Interviewer: The target is the F420-dependent glucose-6-phosphate dehydrogenase of Mycobacteriales: MSDFRFGVNMLSLGSRAEWIEKCRRAEELGFDVIGVPDHLGLPAPFPAMVLAAAVTERVRVNSFVLNVPFYNPVLLAREVATVDLLTDGRVEIGLGAGYVKAEFDAAGIAFPTGRQRVEQLAETVSTFRKLFGDNGYEPQPTRPGGPPLLIAGWGDRLLRVAAEHADVIAFTGAGTDDSGHLTGAGPEALDRRVEYVRGLLGARRDRVEFNLLLQALAGPGERPELVERMAAHLPPDLLERVEEVPMLLVGDHAEMADRLRERRERFGINYLTVLEPNMAKFAPLIPLLRS

The starting design is an 89-residue minibinder: GGFDDLSTDEQIAIIWAYFIFLLRQNRRLTQAIRYLKDKGDGADDDLIARLEKALEKVDTKIFNALVMLQFLSSKDDLDQGDDDVNDSI

Backbone model:
């Protein structure tokens, strides 16, 4: 059973000083990974990752996650190798298939089918594997094979690519019914996705971490507000059991920590990521879970 | 009606446009606060506090828009993930 790791995904750059301050603050609070999402309107991941690593001592930086269809695989390999070198290996590369058509339209890039986007992700990973260790390609990363890969997904096709190639699989809890309720939000759905992936991993099972993004934390007295907020998104049976919904944490800090230990035992999830607005609220859990 | 009758792609586009609008508001508030703080006198402290409160509300809306984009993309991924090619591999 793997030790816990904790990430925070930063949503804004701000000024240079503000970026430096919050990166250092995340490290001081005990976070292991600073993530930089890849959406148009947000900062470009690689420059932000380099600065974050430069002003911290121990945290890793993660492109959580790159919109792979935006990139030529050979040119992206150069970016990956360069950030790996500039951070002295303190990098993870998060990869995703992309999903916001409006971003493709704004960039002047045709929006591929979901199948095509998953195929492009697989081709990009294959390109990294080919180039990182090839005597004819420069620059090379700090170690053979390049930095660790995180792949986020939920459907069979994307999870098969992740099971074959990823060092970290991030379970997204995807899928909605006709009413807009999340079909993948419940603990039983996550059980099935974890079992599916474990069957694919075989011997690699012990070398792959599982990640989950925590969407919301509700402290003492905040449960009714959480239920109201989630009512449009969760089926009624899960609304009655919000404490059991894997992407949510409910209770005081001791209860939240016990819940995360239970989820690690049940699902194998040791790598937890929060969004920046939840950074301060989550931070007290870190020392509880390291002890 | 209305929003619910739109395709998933159309819903995503609307939420994305709103998200971009909120990012512009964040930048404007951040710049105003930075300018007032750089002036360095206490005469603007009440205004700075009000702008910081408004910025907090904008940041909450940005967070909610990102959560909605994730939920809408989950529906889009499911529609694409049920492709026969996924099952044939």

How does it sit?

Designer: On the binder's first helix, W16, F19 and L23 cover the target's L40 to L42 stretch. On the second, F63 rests against target L275 and P277, Q70 hydrogen-bonds to target Q215, and F71 nestles among target L182, M230, H233 and M247. In the binder's tail, D83 forms a salt bridge with target R157. All structures and outcomes here come from computation, not measurement.

Interviewer: Suppose L23->T is introduced into the binder's first helix. What happens to binding?

Designer: Probably little change, by the prediction. Leucine touches target G41 and L42, while the shorter threonine keeps only G41 and the pose moves. That L42 contact seems dispensable. The start remains the incumbent, the design to beat.

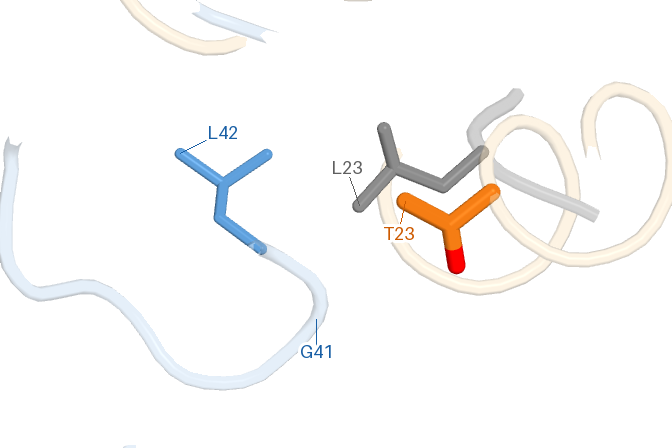
L23->T beside target G41 and L42, with the old side chain gray, the new one orange and target residues blue. Dashes in these pictures mark polar contacts in a single prediction; the text goes by what most predictions agree on, which may be fewer bonds.

Interviewer: What affinity change is expected for D87->E, in the tail?

Designer: None to speak of is expected. Neither acid holds a lasting contact with the target, so extra length alone appears to offer nothing.

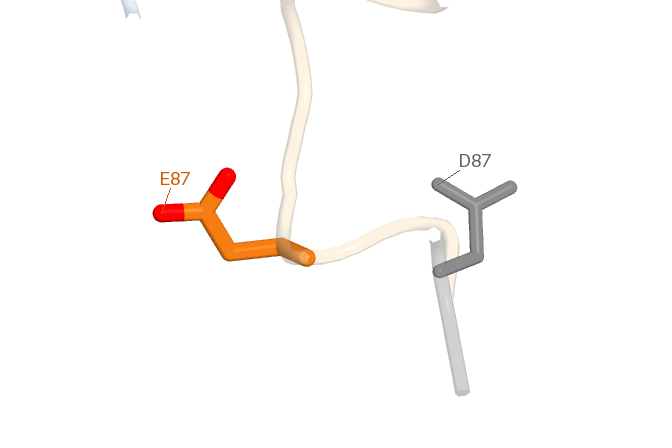
D87->E, with the old binder overlaid on the new pose and no target residue near enough to draw.

Interviewer: Does the design bind better or worse after K75->S, on the second helix?

Designer: Neither, it is predicted to be similar. Lysine lies against target T176, whereas serine, in a shifted pose, only grazes target G180 and L182. The long side chain seems to matter little.

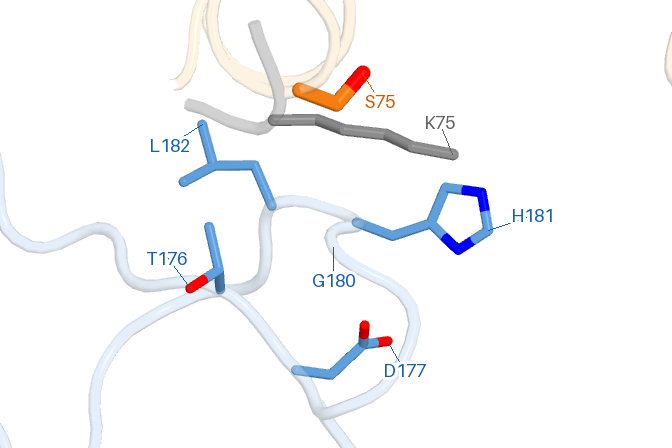
K75->S near target T176, G180 and L182.

Interviewer: Is the K75->H version a better binder than the incumbent?

Designer: No, they are modelled as on par. Histidine trades target T176 for H181, apparently an even exchange, and the binder keeps K75.

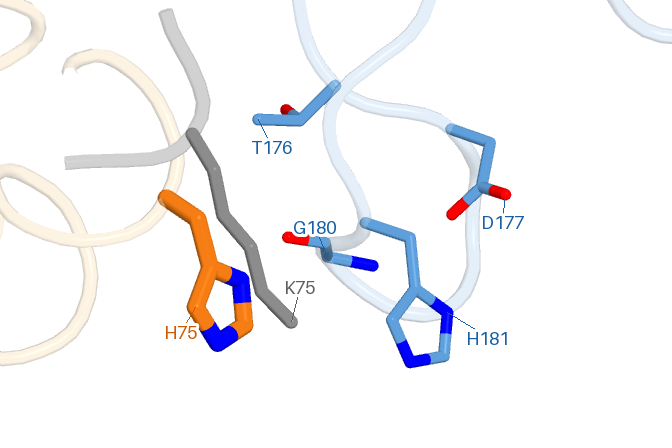
K75->H near target T176 and H181.

Interviewer: What would you anticipate from S73->G, on the same helix?

Designer: A predicted improvement, making this the incumbent. Serine leans on target Y99, which glycine hardly reaches. The binder resettles, adding contact between its F71 and target A174 and a salt bridge between its D84 and target R115. Removing the side chain may give the helix room to seat better.

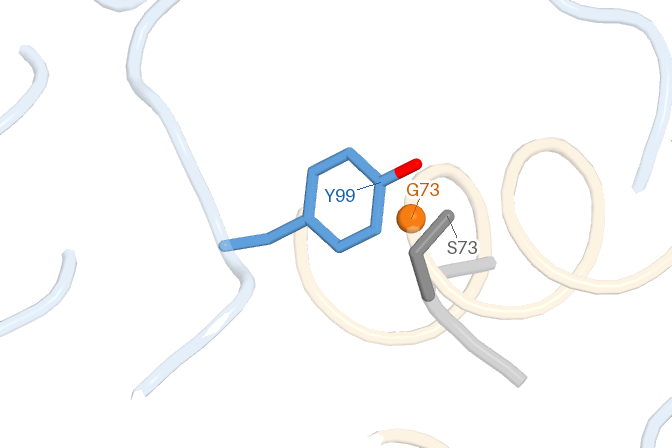
S73->G beside target Y99.

Interviewer: Suppose I12->D goes into the first helix. What happens?

Designer: Predicted binding hardly changes, so I12 stays. Isoleucine contacts target V100. Aspartate instead meets target K101 and A102, hydrogen-bonding to the latter's backbone, but sits near the target's negative D105. That repulsion and the loss of binder D84's salt bridge may cancel the gain.

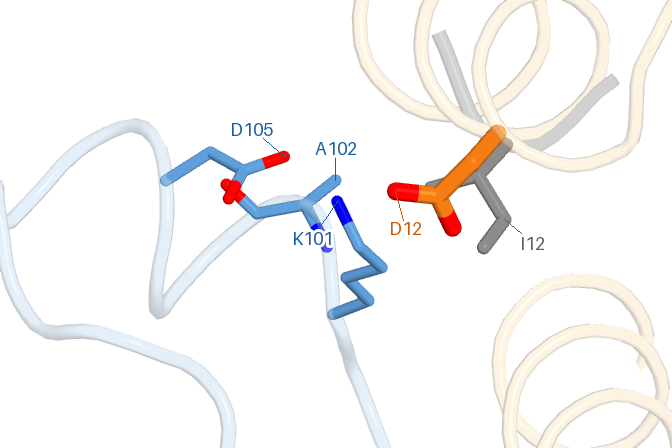
I12->D near target K101, A102 and D105, with the old binder overlaid on the new pose.

Interviewer: What is the expected affinity change for V67->L, on the second helix?

Designer: A computed increase, and the swap is kept. Valine touches target Q215, and the longer leucine reaches H233 as well, plausibly filling spare space. Binder N64 also gains a hydrogen bond to target R229.

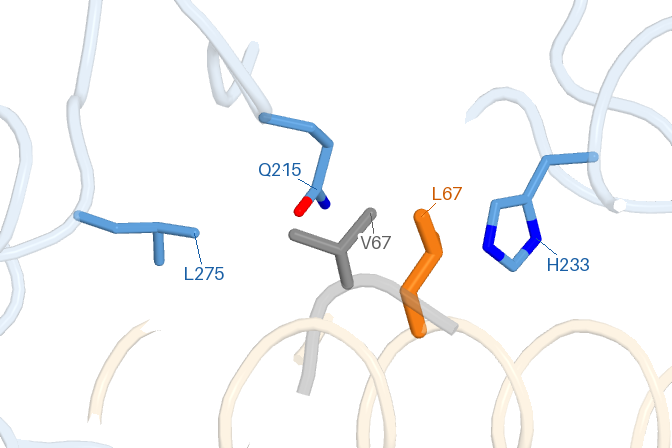
V67->L among target Q215, H233 and L275.

Interviewer: Is binding better or worse after F71->D, one turn along?

Designer: Worse, the prediction says, so F71 stays. Its ring lies against target A174, L182, T183, G184 and H233. Aspartate hydrogen-bonds to target H181 and the L182 backbone, but those bonds probably cannot repay the lost packing and the cost of taking a charge partly out of water.

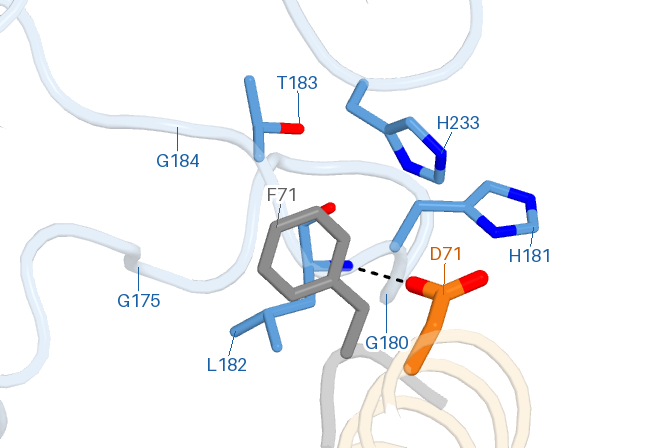
F71->D among target H181, L182, T183, G184 and H233.

Interviewer: Is the L69->R design a better binder than the incumbent?

Designer: No, it is predicted to be far poorer, and is dropped. This second-helix leucine rests on target V100. With arginine the binder cannot be placed reliably, so there are no new contacts to interpret. A long, charged side chain presumably fits badly at this hydrophobic spot.

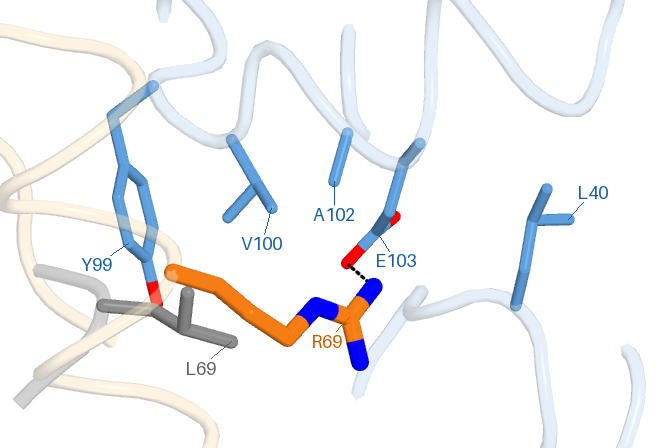
L69->R near target L40, Y99, V100 and E103.

Interviewer: If you tried L23->F, what would you anticipate?

Designer: A decline in modelled binding, so leucine stays. The ring keeps target L42 and exchanges G41 for S12, but the binder moves, and its F63, L66 and L69 lose target L11, H39 and V100 respectively. Since the smaller threonine is tolerated, bulk seems the likely problem.

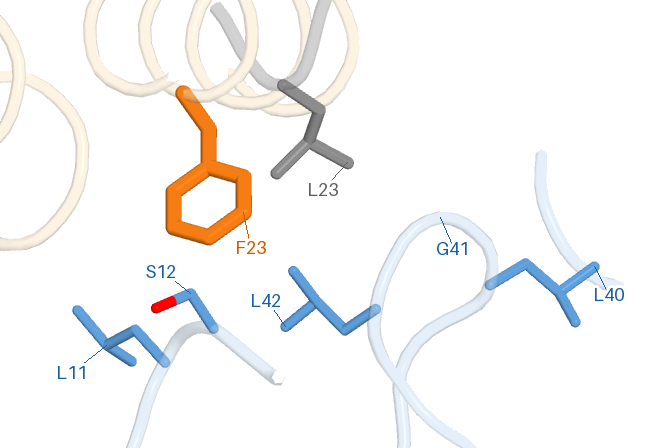
L23->F near target S12, G41 and L42.

Interviewer: Suppose the tail carries D82->E. What happens to binding?

Designer: Little change is predicted, and the incumbent stands. Aspartate hydrogen-bonds to the backbone of target G114, while glutamate, in an altered pose, merely brushes target R157. That bond apparently contributes little.

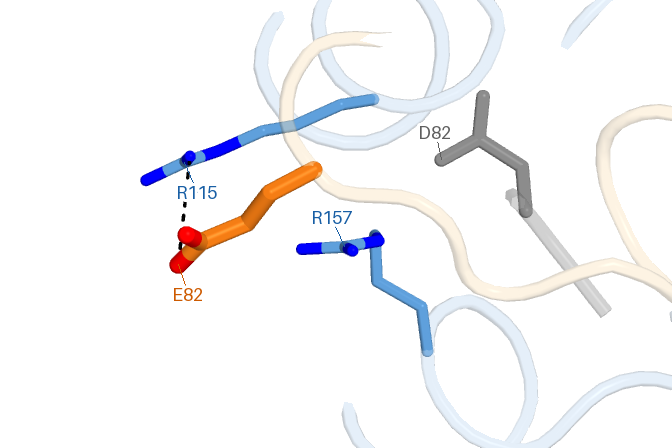
D82->E near target R115 and R157, with the old binder overlaid on the new pose.

Interviewer: What affinity change do you expect from T60->R, on the second helix?

Designer: I expect none of note, so T60 stays. Threonine only skims target R229 and P277. Arginine brings a positive charge near R229, and binder N64 loses its hydrogen bond there. The contacts don't explain why this goes unpenalized.

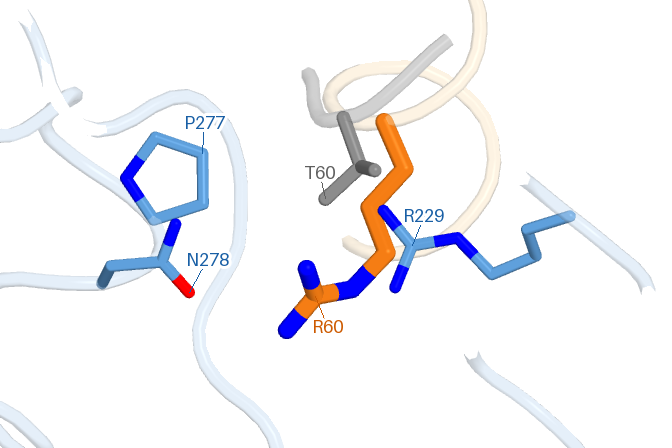
T60->R near target R229, P277 and N278.

Interviewer: Does the design bind better or worse after D87->I?

Designer: Better, as modelled, and it becomes the incumbent. Where aspartate has no stable partner, isoleucine settles on target A174, and binder I89 gains contact with target F64. A hydrophobic side chain may anchor the tail in a way neither acid does.

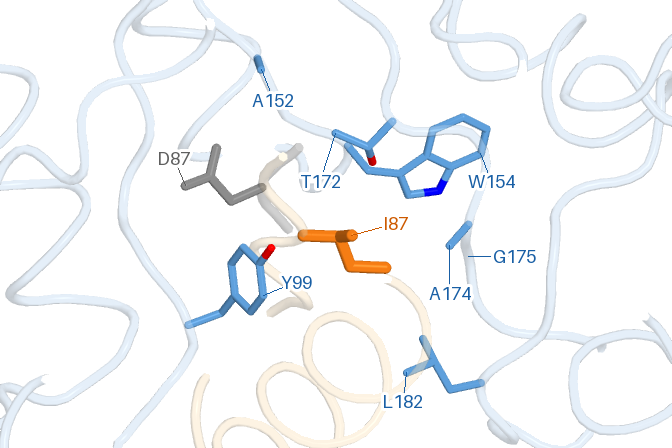
D87->I among target T172, A174, G175 and L182.

Interviewer: Is the F63->M version a better binder than that incumbent?

Designer: Yes, it is predicted to be, and the swap carries forward. Methionine keeps the ring's contacts with target L275 and P277, giving up L11 and adding N278. Binder L66 picks up target L11, while binder D59 and I62 lose it. A flexible chain may follow this surface better than a rigid ring.

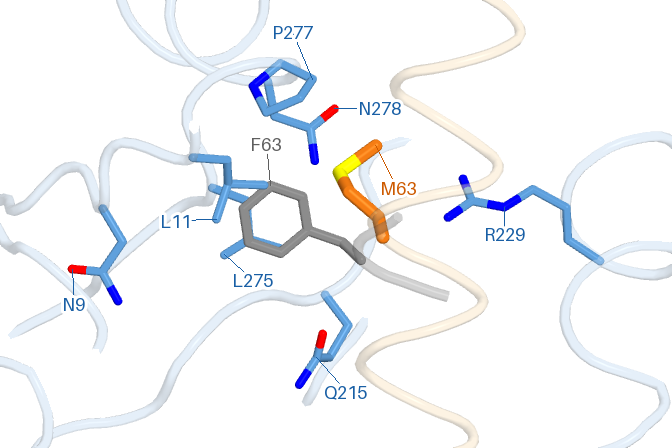
F63->M among target L11, L275, P277 and N278.

Interviewer: What would you anticipate from D76->Y, on the second helix?

Designer: An improvement in computed binding, so it is kept. Aspartate scarcely reaches target K101 and F111, while tyrosine lies against both, its ring plausibly suiting the lysine's hydrocarbon stem and the aromatic neighbour. Salt bridges also form from binder D9 to target K101 and from binder D83 to target R157, although D9 nears the like charge of target D105.

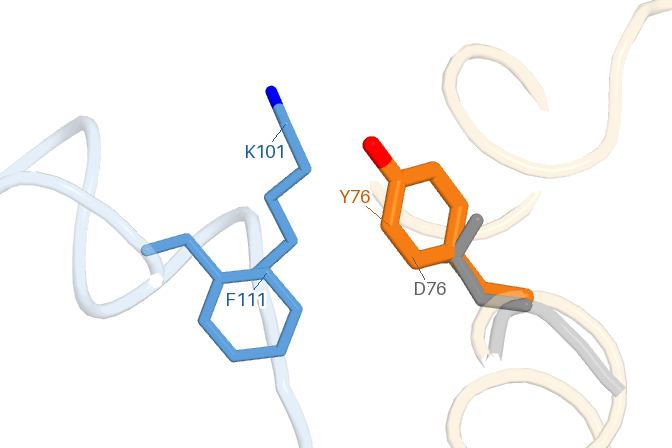
D76->Y beside target K101 and F111.

Interviewer: Which design comes out best overall?

Designer: The one carrying F63->M/V67->L/S73->G/D76->Y/D87->I. It is predicted to bind far better than the start, with a confidently modelled interface. Its sequence is: GGFDDLSTDEQIAIIWAYFIFLLRQNRRLTQAIRYLKDKGDGADDDLIARLEKALEKVDTKIMNALLMLQFLGSKYDLDQGDDDVNISI

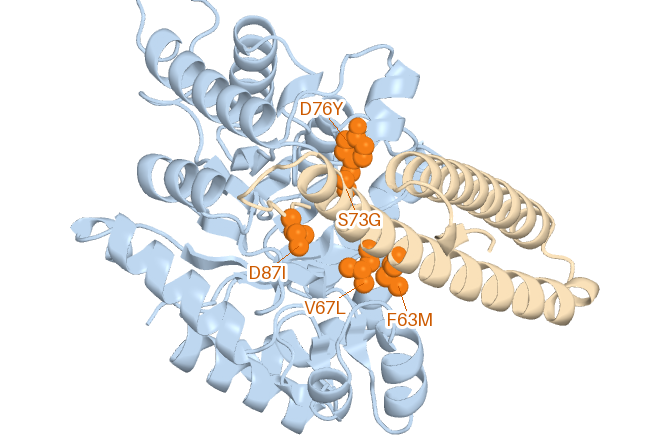
The whole final complex, with the target pale blue, the binder pale orange and side chains that differ from the start as orange spheres.

Interviewer: What does this target want from a binder?

Designer: The predictions favor a largely hydrophobic second helix with carefully sized side chains. That means methionine at 63 against target L275 and P277, leucine at 67 reaching target H233, leucine at 69 on target V100, phenylalanine at 71 along target L182 to G184, and tyrosine at 76 by target K101 and F111. At binder position 73, glycine is preferred to serine.

They also favor a hydrophobic anchor in the tail, with I87 on target T172 and A174 and I89 reaching target F64. Binder W16, F19 and Q70 contact the target in both the starting and final designs, though no swap tests them. Binder positions 12, 60, 75 and 82 look tolerant of the swaps tried.

What the predictions disfavor is a bulky ring at binder position 23, aspartate at 71 and, most strongly, arginine at 69. At 71, even new hydrogen bonds appear a poor substitute for well-fitted nonpolar contact.